The target was a ribosomal protein L7Ae/L30e/S12e/Gadd45 domain-containing protein from Verrucomicrobiota.

Target sequence: MTEDPINKSPNKPDQSPVERLFPFALRARAVVVGESLLARLKKKLHFILITEDISEHRIEEICRQYSHLPILQCYSVESIESHFGFKNTKVLGFKKGSLAVSIHKELKKTAKRLNLERSQNNGKSAEI

Starting antibody Fv, with heavy chain (HC) and light chain (LC) each numbered sequentially: VH: EVTLKESGPALVKPTQTLTLTCTFSGFEDDSDDVDVGWIRQPPGKALEWLANISYGNEKDYNPSLKNRLTISKDTSKNQVVLTMTNMDPVDTATYYCARFERDGFDVWGQGTMVTVSS VL: DIQMTQSPSSLSASVGDRVTITCLASEDIINILAWYQQKPGKAPKLLIYAADNLQSGVPSRFSGSGSGTDYTLTISSLQPEDFATYYCQQKLQQEVTFGGGTKVEIK

A model of the two together, with the target as the first chain:
């Protein structure tokens, strides 16, 4: 009987969470912030991250505006500032690429997922 | 149908400034949203990246050449312009522009040969 | 500053052979690696992006693999039109770096 591959695989059983990837994403300019820049680049985004402390009204606007993108809710404004240096930032876009794919896969494990469920709070508030 | 085409002088004298223009067409997105890079290749040698210009007019340069390079966009003409100062015979190469998408260059121009000699 | 070491620098192979080309990065590039094919007198052509994603229109005999610092391009059954030079490229952050190239010659 050989070893169980699962039990042998991890050299670092408590591998750093997805947050180890955030500095790379920042330095690679894979992170987009700012309302008008996000809207301009939305076809180049892989997914949207919003913070937990964003208002319900703003959530509805974002889900409507970016209805074809995965939207994840995770972290506080303070955590975003700690990881990326962005002050008072509640909405981030991640540009298409391998790094965004990896970050999205990891965050889906723990973040609240919007848009896939067609958010209950996002009914049909169409808008602008 | 996405295309890019390089234009500029075929001959440059040492110490002169090279100006190359990349003209692009057929993109679905606004021309301001197109990420473009410049890559050169000396005859018989490997590819060497020079510069990228991204959305928001953000610019990245090869660190070993950054003091000689300037990249810019002319959105009214769907053009990206590369300027390289103080040309030397070792800068003789084919110069390519290419679209940068998903961490790679997925559409390339045909290239333009630039010879630097007296 | 990330260096890319590509090997071999050249190889000779017969039609039908399985060919592998390796690219070693000086640090973990987290699969942000592309492979290009270049035929004499032509511009490079993207084959693979993000380490293992085949670009549209590229024959399925081409595949990419690897992770961390070690990456491989494989041609499962070499064809006459595959005579070319192959390059890897990383863009983990702001700087783009190409490998030195691998010239594939048909015996």
């Amino acid at each position: 009987m050989t070893e169980d591959p699962i039990n042998k695989s991890p050299n670092k059983p408590d591998q750093s969470p997805v947050e180890r990837l955030f500095p790379f994403a920042l330095r690679a300019r894979a992170v987009v912030v700012g309302e008008s820049l996000l809207a301009r680049l939305k076809k180049k985004l892989h997914f949207i991250l919003i913070t937990e402390d964003i208002s319900e009204h703003r959530i509805e606007e974002i889900c409507r505006q970016y209805s074809h993108l995965p939207i994840l809710q995770c972290y506080s404004v303070e955590s975003i500032e700690s990881h990326f240096g962005f002050k008072n930032t509640k909405v981030l876009g991640f540009k298409k690429g391998s790094l965004a794919v990896s970050i999205h896969k990891e965050l889906k494990k723990t973040a609240k997922r919007l848009n896939l469920e067609r958010s209950q709070n996002n009914g049909k508030s169409a808008e602008i | 149908e996405v295309t890019l085409k390089e234009s500029g002088p075929a001959l440059v004298k040492p110490t002169q400034t090279l100006t190359l223009t990349c003209t692009f067409s057929g993109f679905e997105d606004d021309s301001d949203d197109v990420d473009v890079g410049w890559i050169r290749q000396p005859p018989g040698k490997a590819l060497e990246w020079l510069a990228n210009i991204s959305y928001g007019n953000e610019k990245d340069y090869n660190p070993s050449l950054k003091n000689r390079l300037t990249i810019s966009k002319d959105t009214s003409k769907n053009q990206v312009v590369l300027t390289m100062t103080n040309m030397d015979p070792v800068d003789t190469a084919t110069y390519y522009c290419a679209r940068f998408e998903r961490d790679g260059f997925d559409v390339w121009g045909q290239g333009t040969m630039v010879t630097v000699s007296s | 500053d990330i260096q890319m070491t590509q090997s071999p620098s050249s190889l000779s192979a017969s039609v039908g052979d399985r060919v592998t080309i390796t690219c070693l990065a000086s640090e973990d590039i987290i699969n942000i690696l592309a492979w290009y094919q270049q035929k004499p007198g032509k511009a490079p052509k993207l084959l693979i992006y993000a380490a293992d994603n085949l670009q549209s229109g590229v024959p399925s005999r081409f595949s990419g693999s690897g992770s961390g610092t070690d990456y491989t391009l494989t041609i499962s059954s070499l064809q006459p039109e595959d005579f070319a030079t192959y390059y890897c490229q990383q863009k983990l952050q702001q700087e783009v770096t190409f490998g030195g190239g691998t010239k594939v010659e048909i015996k």

Every structure and every effect on binding described here was predicted by computation, not measured.

The first candidate, LC L92P, was predicted to be damaging. The leucine in CDR-L3 had rested against F24 on a target helix, and with proline the complex could not be modelled reliably. Proline may have removed a useful hydrophobic contact or distorted the loop. The starting design remained the template, the best design so far and the basis for the next swap.

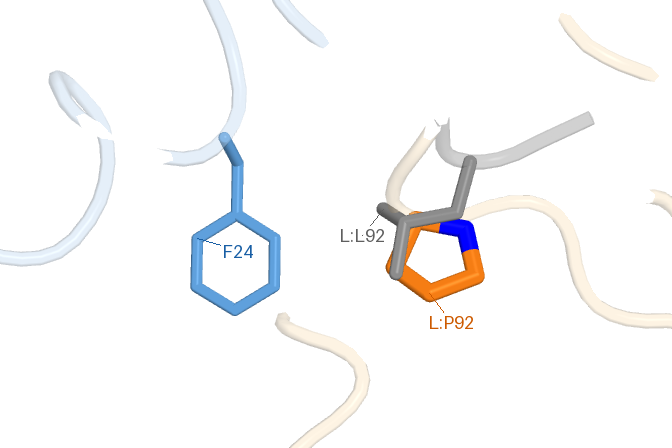
LC L92P is shown beside target F24, with the old side chain in gray, the new one in orange and the target residue in blue. Throughout, dashed lines are the polar contacts of just the one model drawn; the discussion ignores those that don't recur across predictions.

Combining HC Y55V with LC Q94S was predicted to be advantageous. In CDR-H2, valine kept the tyrosine's packing against target L37 and L41 but no longer reached K95. In CDR-L3, serine gave up the glutamine's contact with target R29 and only grazed R27. Meanwhile, LC K91 gained a hydrogen bond to the backbone of target A28, and LC Q93 settled against target F24. Smaller side chains may have let the loops seat better, though neither swap could be credited alone. Both entered the template.

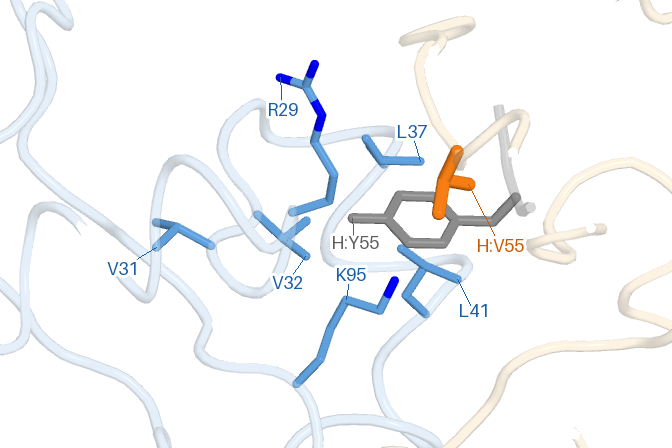
HC Y55V is shown with target R29, V31, V32, L37, L41 and K95.

LC K91F was predicted to be damaging and was not kept. Phenylalanine lay against target A28, but its ring could not donate the hydrogen bond that lysine had made to the backbone there. Nearby, LC Q93 lost both its packing against target F24 and its hydrogen bond to R27, suggesting that the lysine helped to position CDR-L3.

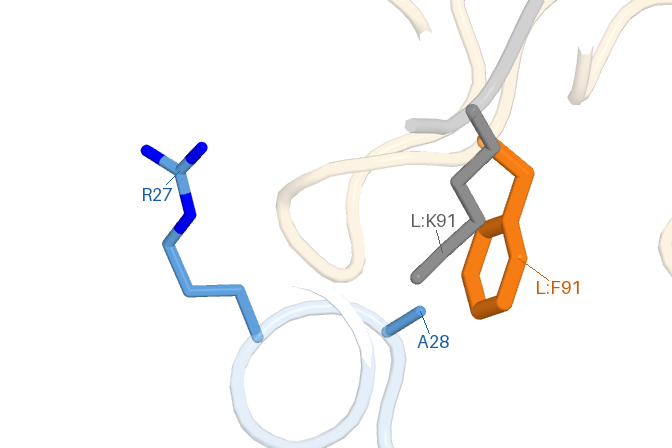
LC K91F is shown beside target R27 and A28.

The pair LC I30Y and LC K91M was predicted to be severely damaging. In the template, the CDR-L1 isoleucine touched target L21 and F24, while the lysine bonded to the backbone of A28. The candidate gave no dependable binding geometry. Tyrosine may have crowded the hydrophobic patch, and methionine could not replace the hydrogen bond, but their effects were not separable.

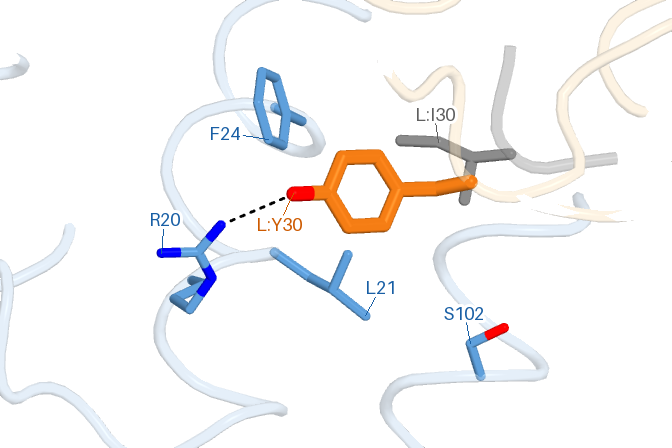
LC I30Y is shown with target R20, L21, F24 and S102.

LC L92P was then made on the updated template and was again predicted to be damaging. Leucine had still been in contact with target F24, and proline again left the docking uncertain. The same result in both backgrounds suggested a local cost of proline in this loop.

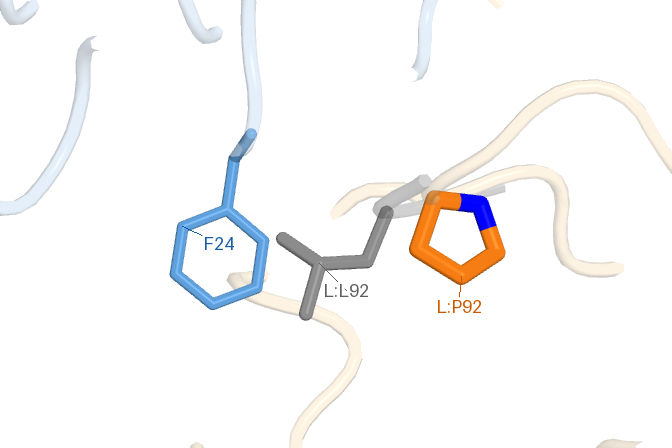
LC L92P is shown next to target F24.

For LC I32H, the predicted effect was severely damaging. This CDR-L1 isoleucine had leaned on L99 in a target helix, whereas the histidine candidate could not be placed with confidence. A broad, rigid ring probably fitted poorly in that space, and the template stood.

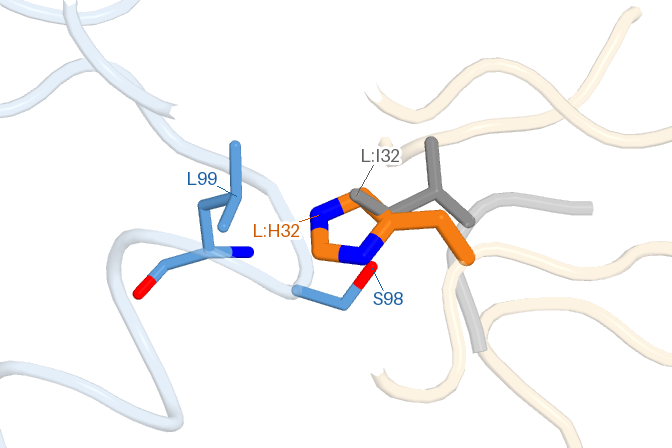
LC I32H is shown with target S98 and L99.

HC D35W was predicted to be strongly damaging. The aspartate in CDR-H1 had formed a salt bridge with target K95, and no reliable complex emerged with tryptophan. The swap both removed a charge and introduced the largest side chain, so this candidate alone could not show which mattered.

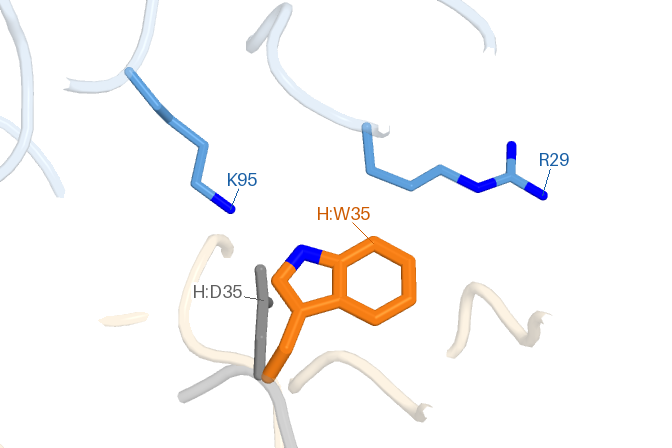
HC D35W, overlaid on the template's pose, is shown with target R29 and K95.

The next candidate, HC V34E, was predicted to be highly advantageous. Valine had only brushed target K44, while glutamate formed a salt bridge with it. The longer, acidic side chain apparently gave CDR-H1 both the reach and the charge to engage this helical lysine. The candidate became the template.

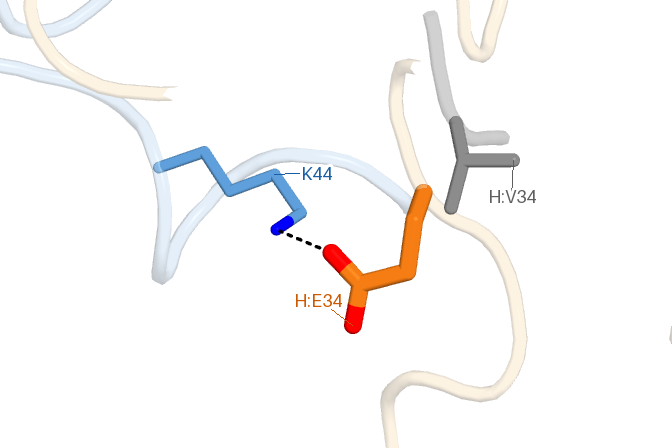
HC V34E is shown beside target K44.

Together, HC D60G and LC L92F were predicted to be severely damaging. Glycine erased a CDR-H2 salt bridge to target R29 and made no lasting contact of its own. Phenylalanine kept the leucine's contact with target F24, extended to R27 and A28, and added a main-chain hydrogen bond with A28. However, the antibody shifted: HC D103 lost its packing against target G97, and LC Q93 lost its F24 contact and R27 hydrogen bond. Extra contacts at one position thus came with losses elsewhere. Neither swap could be blamed alone, and neither was kept.

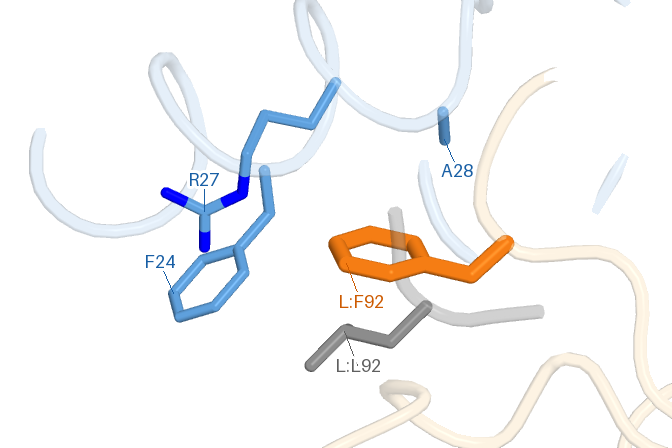
LC L92F is shown with target F24, R27 and A28.

LC I32T was predicted to be highly advantageous and joined the template. Threonine preserved the contact with target L99, and neighboring LC N31 gained a backbone hydrogen bond with target S98. Set beside the histidine result, this suggested that a compact, branched side chain let CDR-L1 approach the helix more closely.

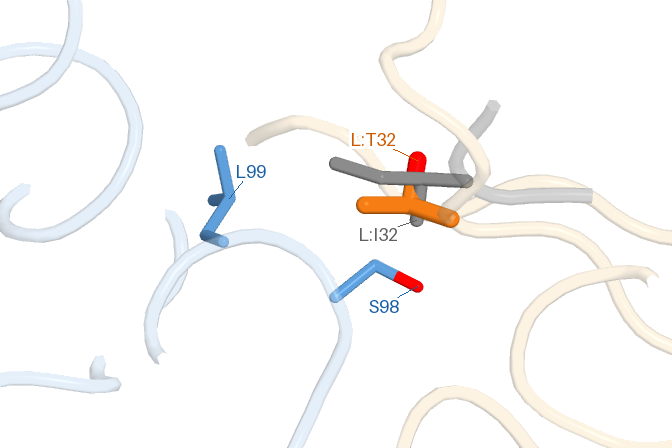
LC I32T is shown beside target S98 and L99.

HC D35Y was predicted to be tolerated, with essentially no net change, so the template kept aspartate. Tyrosine traded the salt bridge to target K95 for packing against R29. The rest of the loop adjusted: HC D30 gained a backbone hydrogen bond with target R40, HC S31 met target K44, and HC E34 exchanged its K44 salt bridge for contact with target L41. The charge of HC D35 was therefore dispensable here. Tryptophan may have failed through its greater bulk, although it was tested on an earlier template.

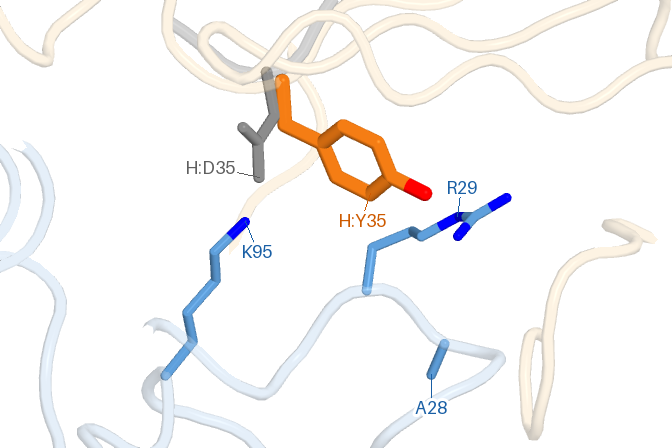
HC D35Y is shown with target A28, R29 and K95.

A candidate carrying HC D33L and HC G56D was predicted to be tolerated but neutral, and was not adopted. Leucine replaced a salt bridge to target R40 with packing against R40 and L41, while the new aspartate rested on target L37, which glycine had scarcely reached. HC D30 and HC D32 formed their own salt bridges to R40, and HC S54 met target R29. The neighboring acids in CDR-H1 seemed able to cover for the missing one.

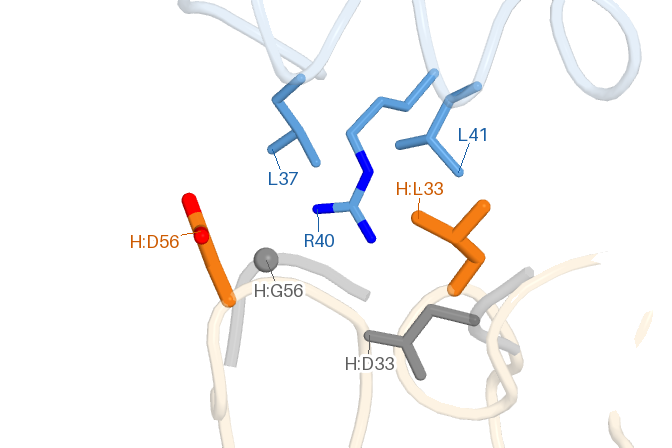
HC D33L and HC G56D are shown with target L37, R40 and L41.

Pairing HC V55W with HC D103S was predicted to be strongly damaging. Where valine had touched target L41, tryptophan spread across V32, L37, L41 and K95 and hydrogen-bonded to the backbone of R29. Other contacts appeared elsewhere. In CDR-H3, serine kept the bond to the backbone of target S98 but lost the aspartate's bond to its side chain and the packing against G97. Those losses, or strain from the large ring, may have outweighed the gains, but the contacts did not clearly explain the result. The template was unchanged.

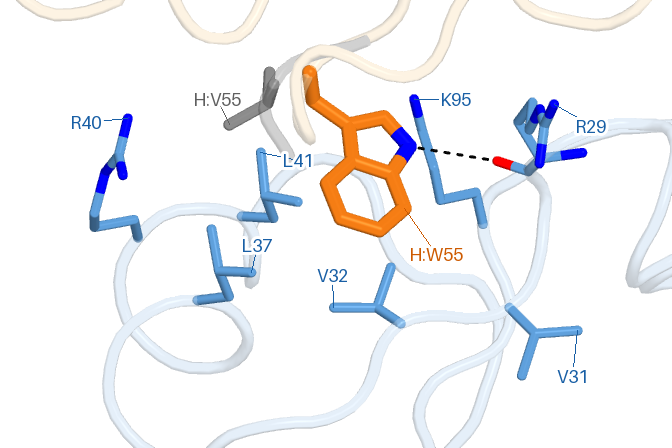
HC V55W is shown with target R29, V31, V32, L37, R40, L41 and K95.

HC R102S was predicted to be tolerated, making no appreciable difference. The CDR-H3 arginine had lain against target K96, whereas serine only skimmed K96 and G97. Packing between like-charged residues may have been worth little. The template retained arginine.

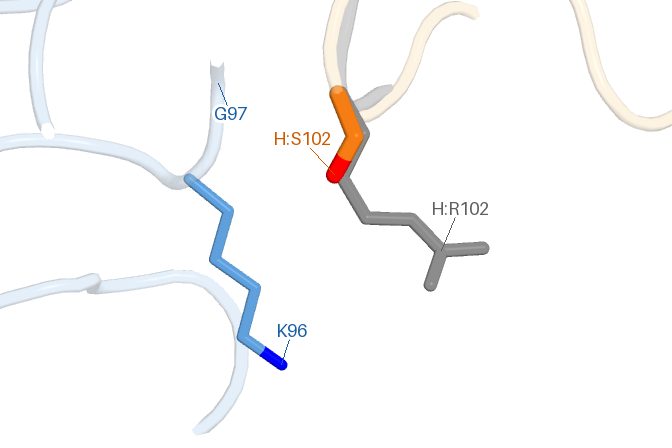
HC R102S is shown beside target K96 and G97.

The best design overall carried HC V34E, HC Y55V, LC I32T and LC Q94S, a combination predicted to be highly advantageous relative to the start.

Final sequence: VH: EVTLKESGPALVKPTQTLTLTCTFSGFEDDSDDEDVGWIRQPPGKALEWLANISVGNEKDYNPSLKNRLTISKDTSKNQVVLTMTNMDPVDTATYYCARFERDGFDVWGQGTMVTVSS VL: DIQMTQSPSSLSASVGDRVTITCLASEDIINTLAWYQQKPGKAPKLLIYAADNLQSGVPSRFSGSGSGTDYTLTISSLQPEDFATYYCQQKLQSEVTFGGGTKVEIK

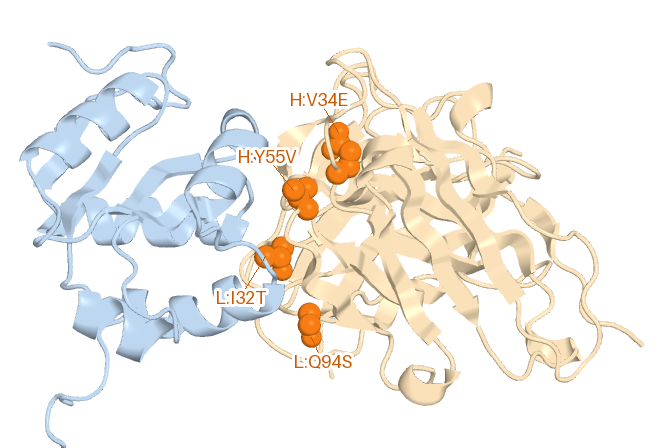
The final complex is shown with the target in pale blue, the antibody in pale orange and the side chains that differ from the start as orange spheres.

Overall, the predictions favored an acidic HC facing the target's basic residues: HC D33 at R40, HC E34 and E101 at K44, HC D35 at K95, and HC E58 and D60 at R29. HC E34 had the clearest support, while HC D33 and D35 were replaceable in candidates that gained other contacts. Keeping the small hydrophobic HC V55 at target L41, the hydrogen-bonding HC D103 at target S98, and HC D60 was supported only by paired swaps.

On the LC, the predictions favored modest side chains over target F24 and L99, namely aliphatic LC I30 and L92 and compact LC T32, with hydrogen bonds from LC K91 and Q93 to target A28 and R27, respectively. They argued against proline at LC 92, histidine at LC 32, a nonpolar residue at LC 91 and tryptophan at HC 35, and against choosing a large aromatic residue merely because it touched more of the target.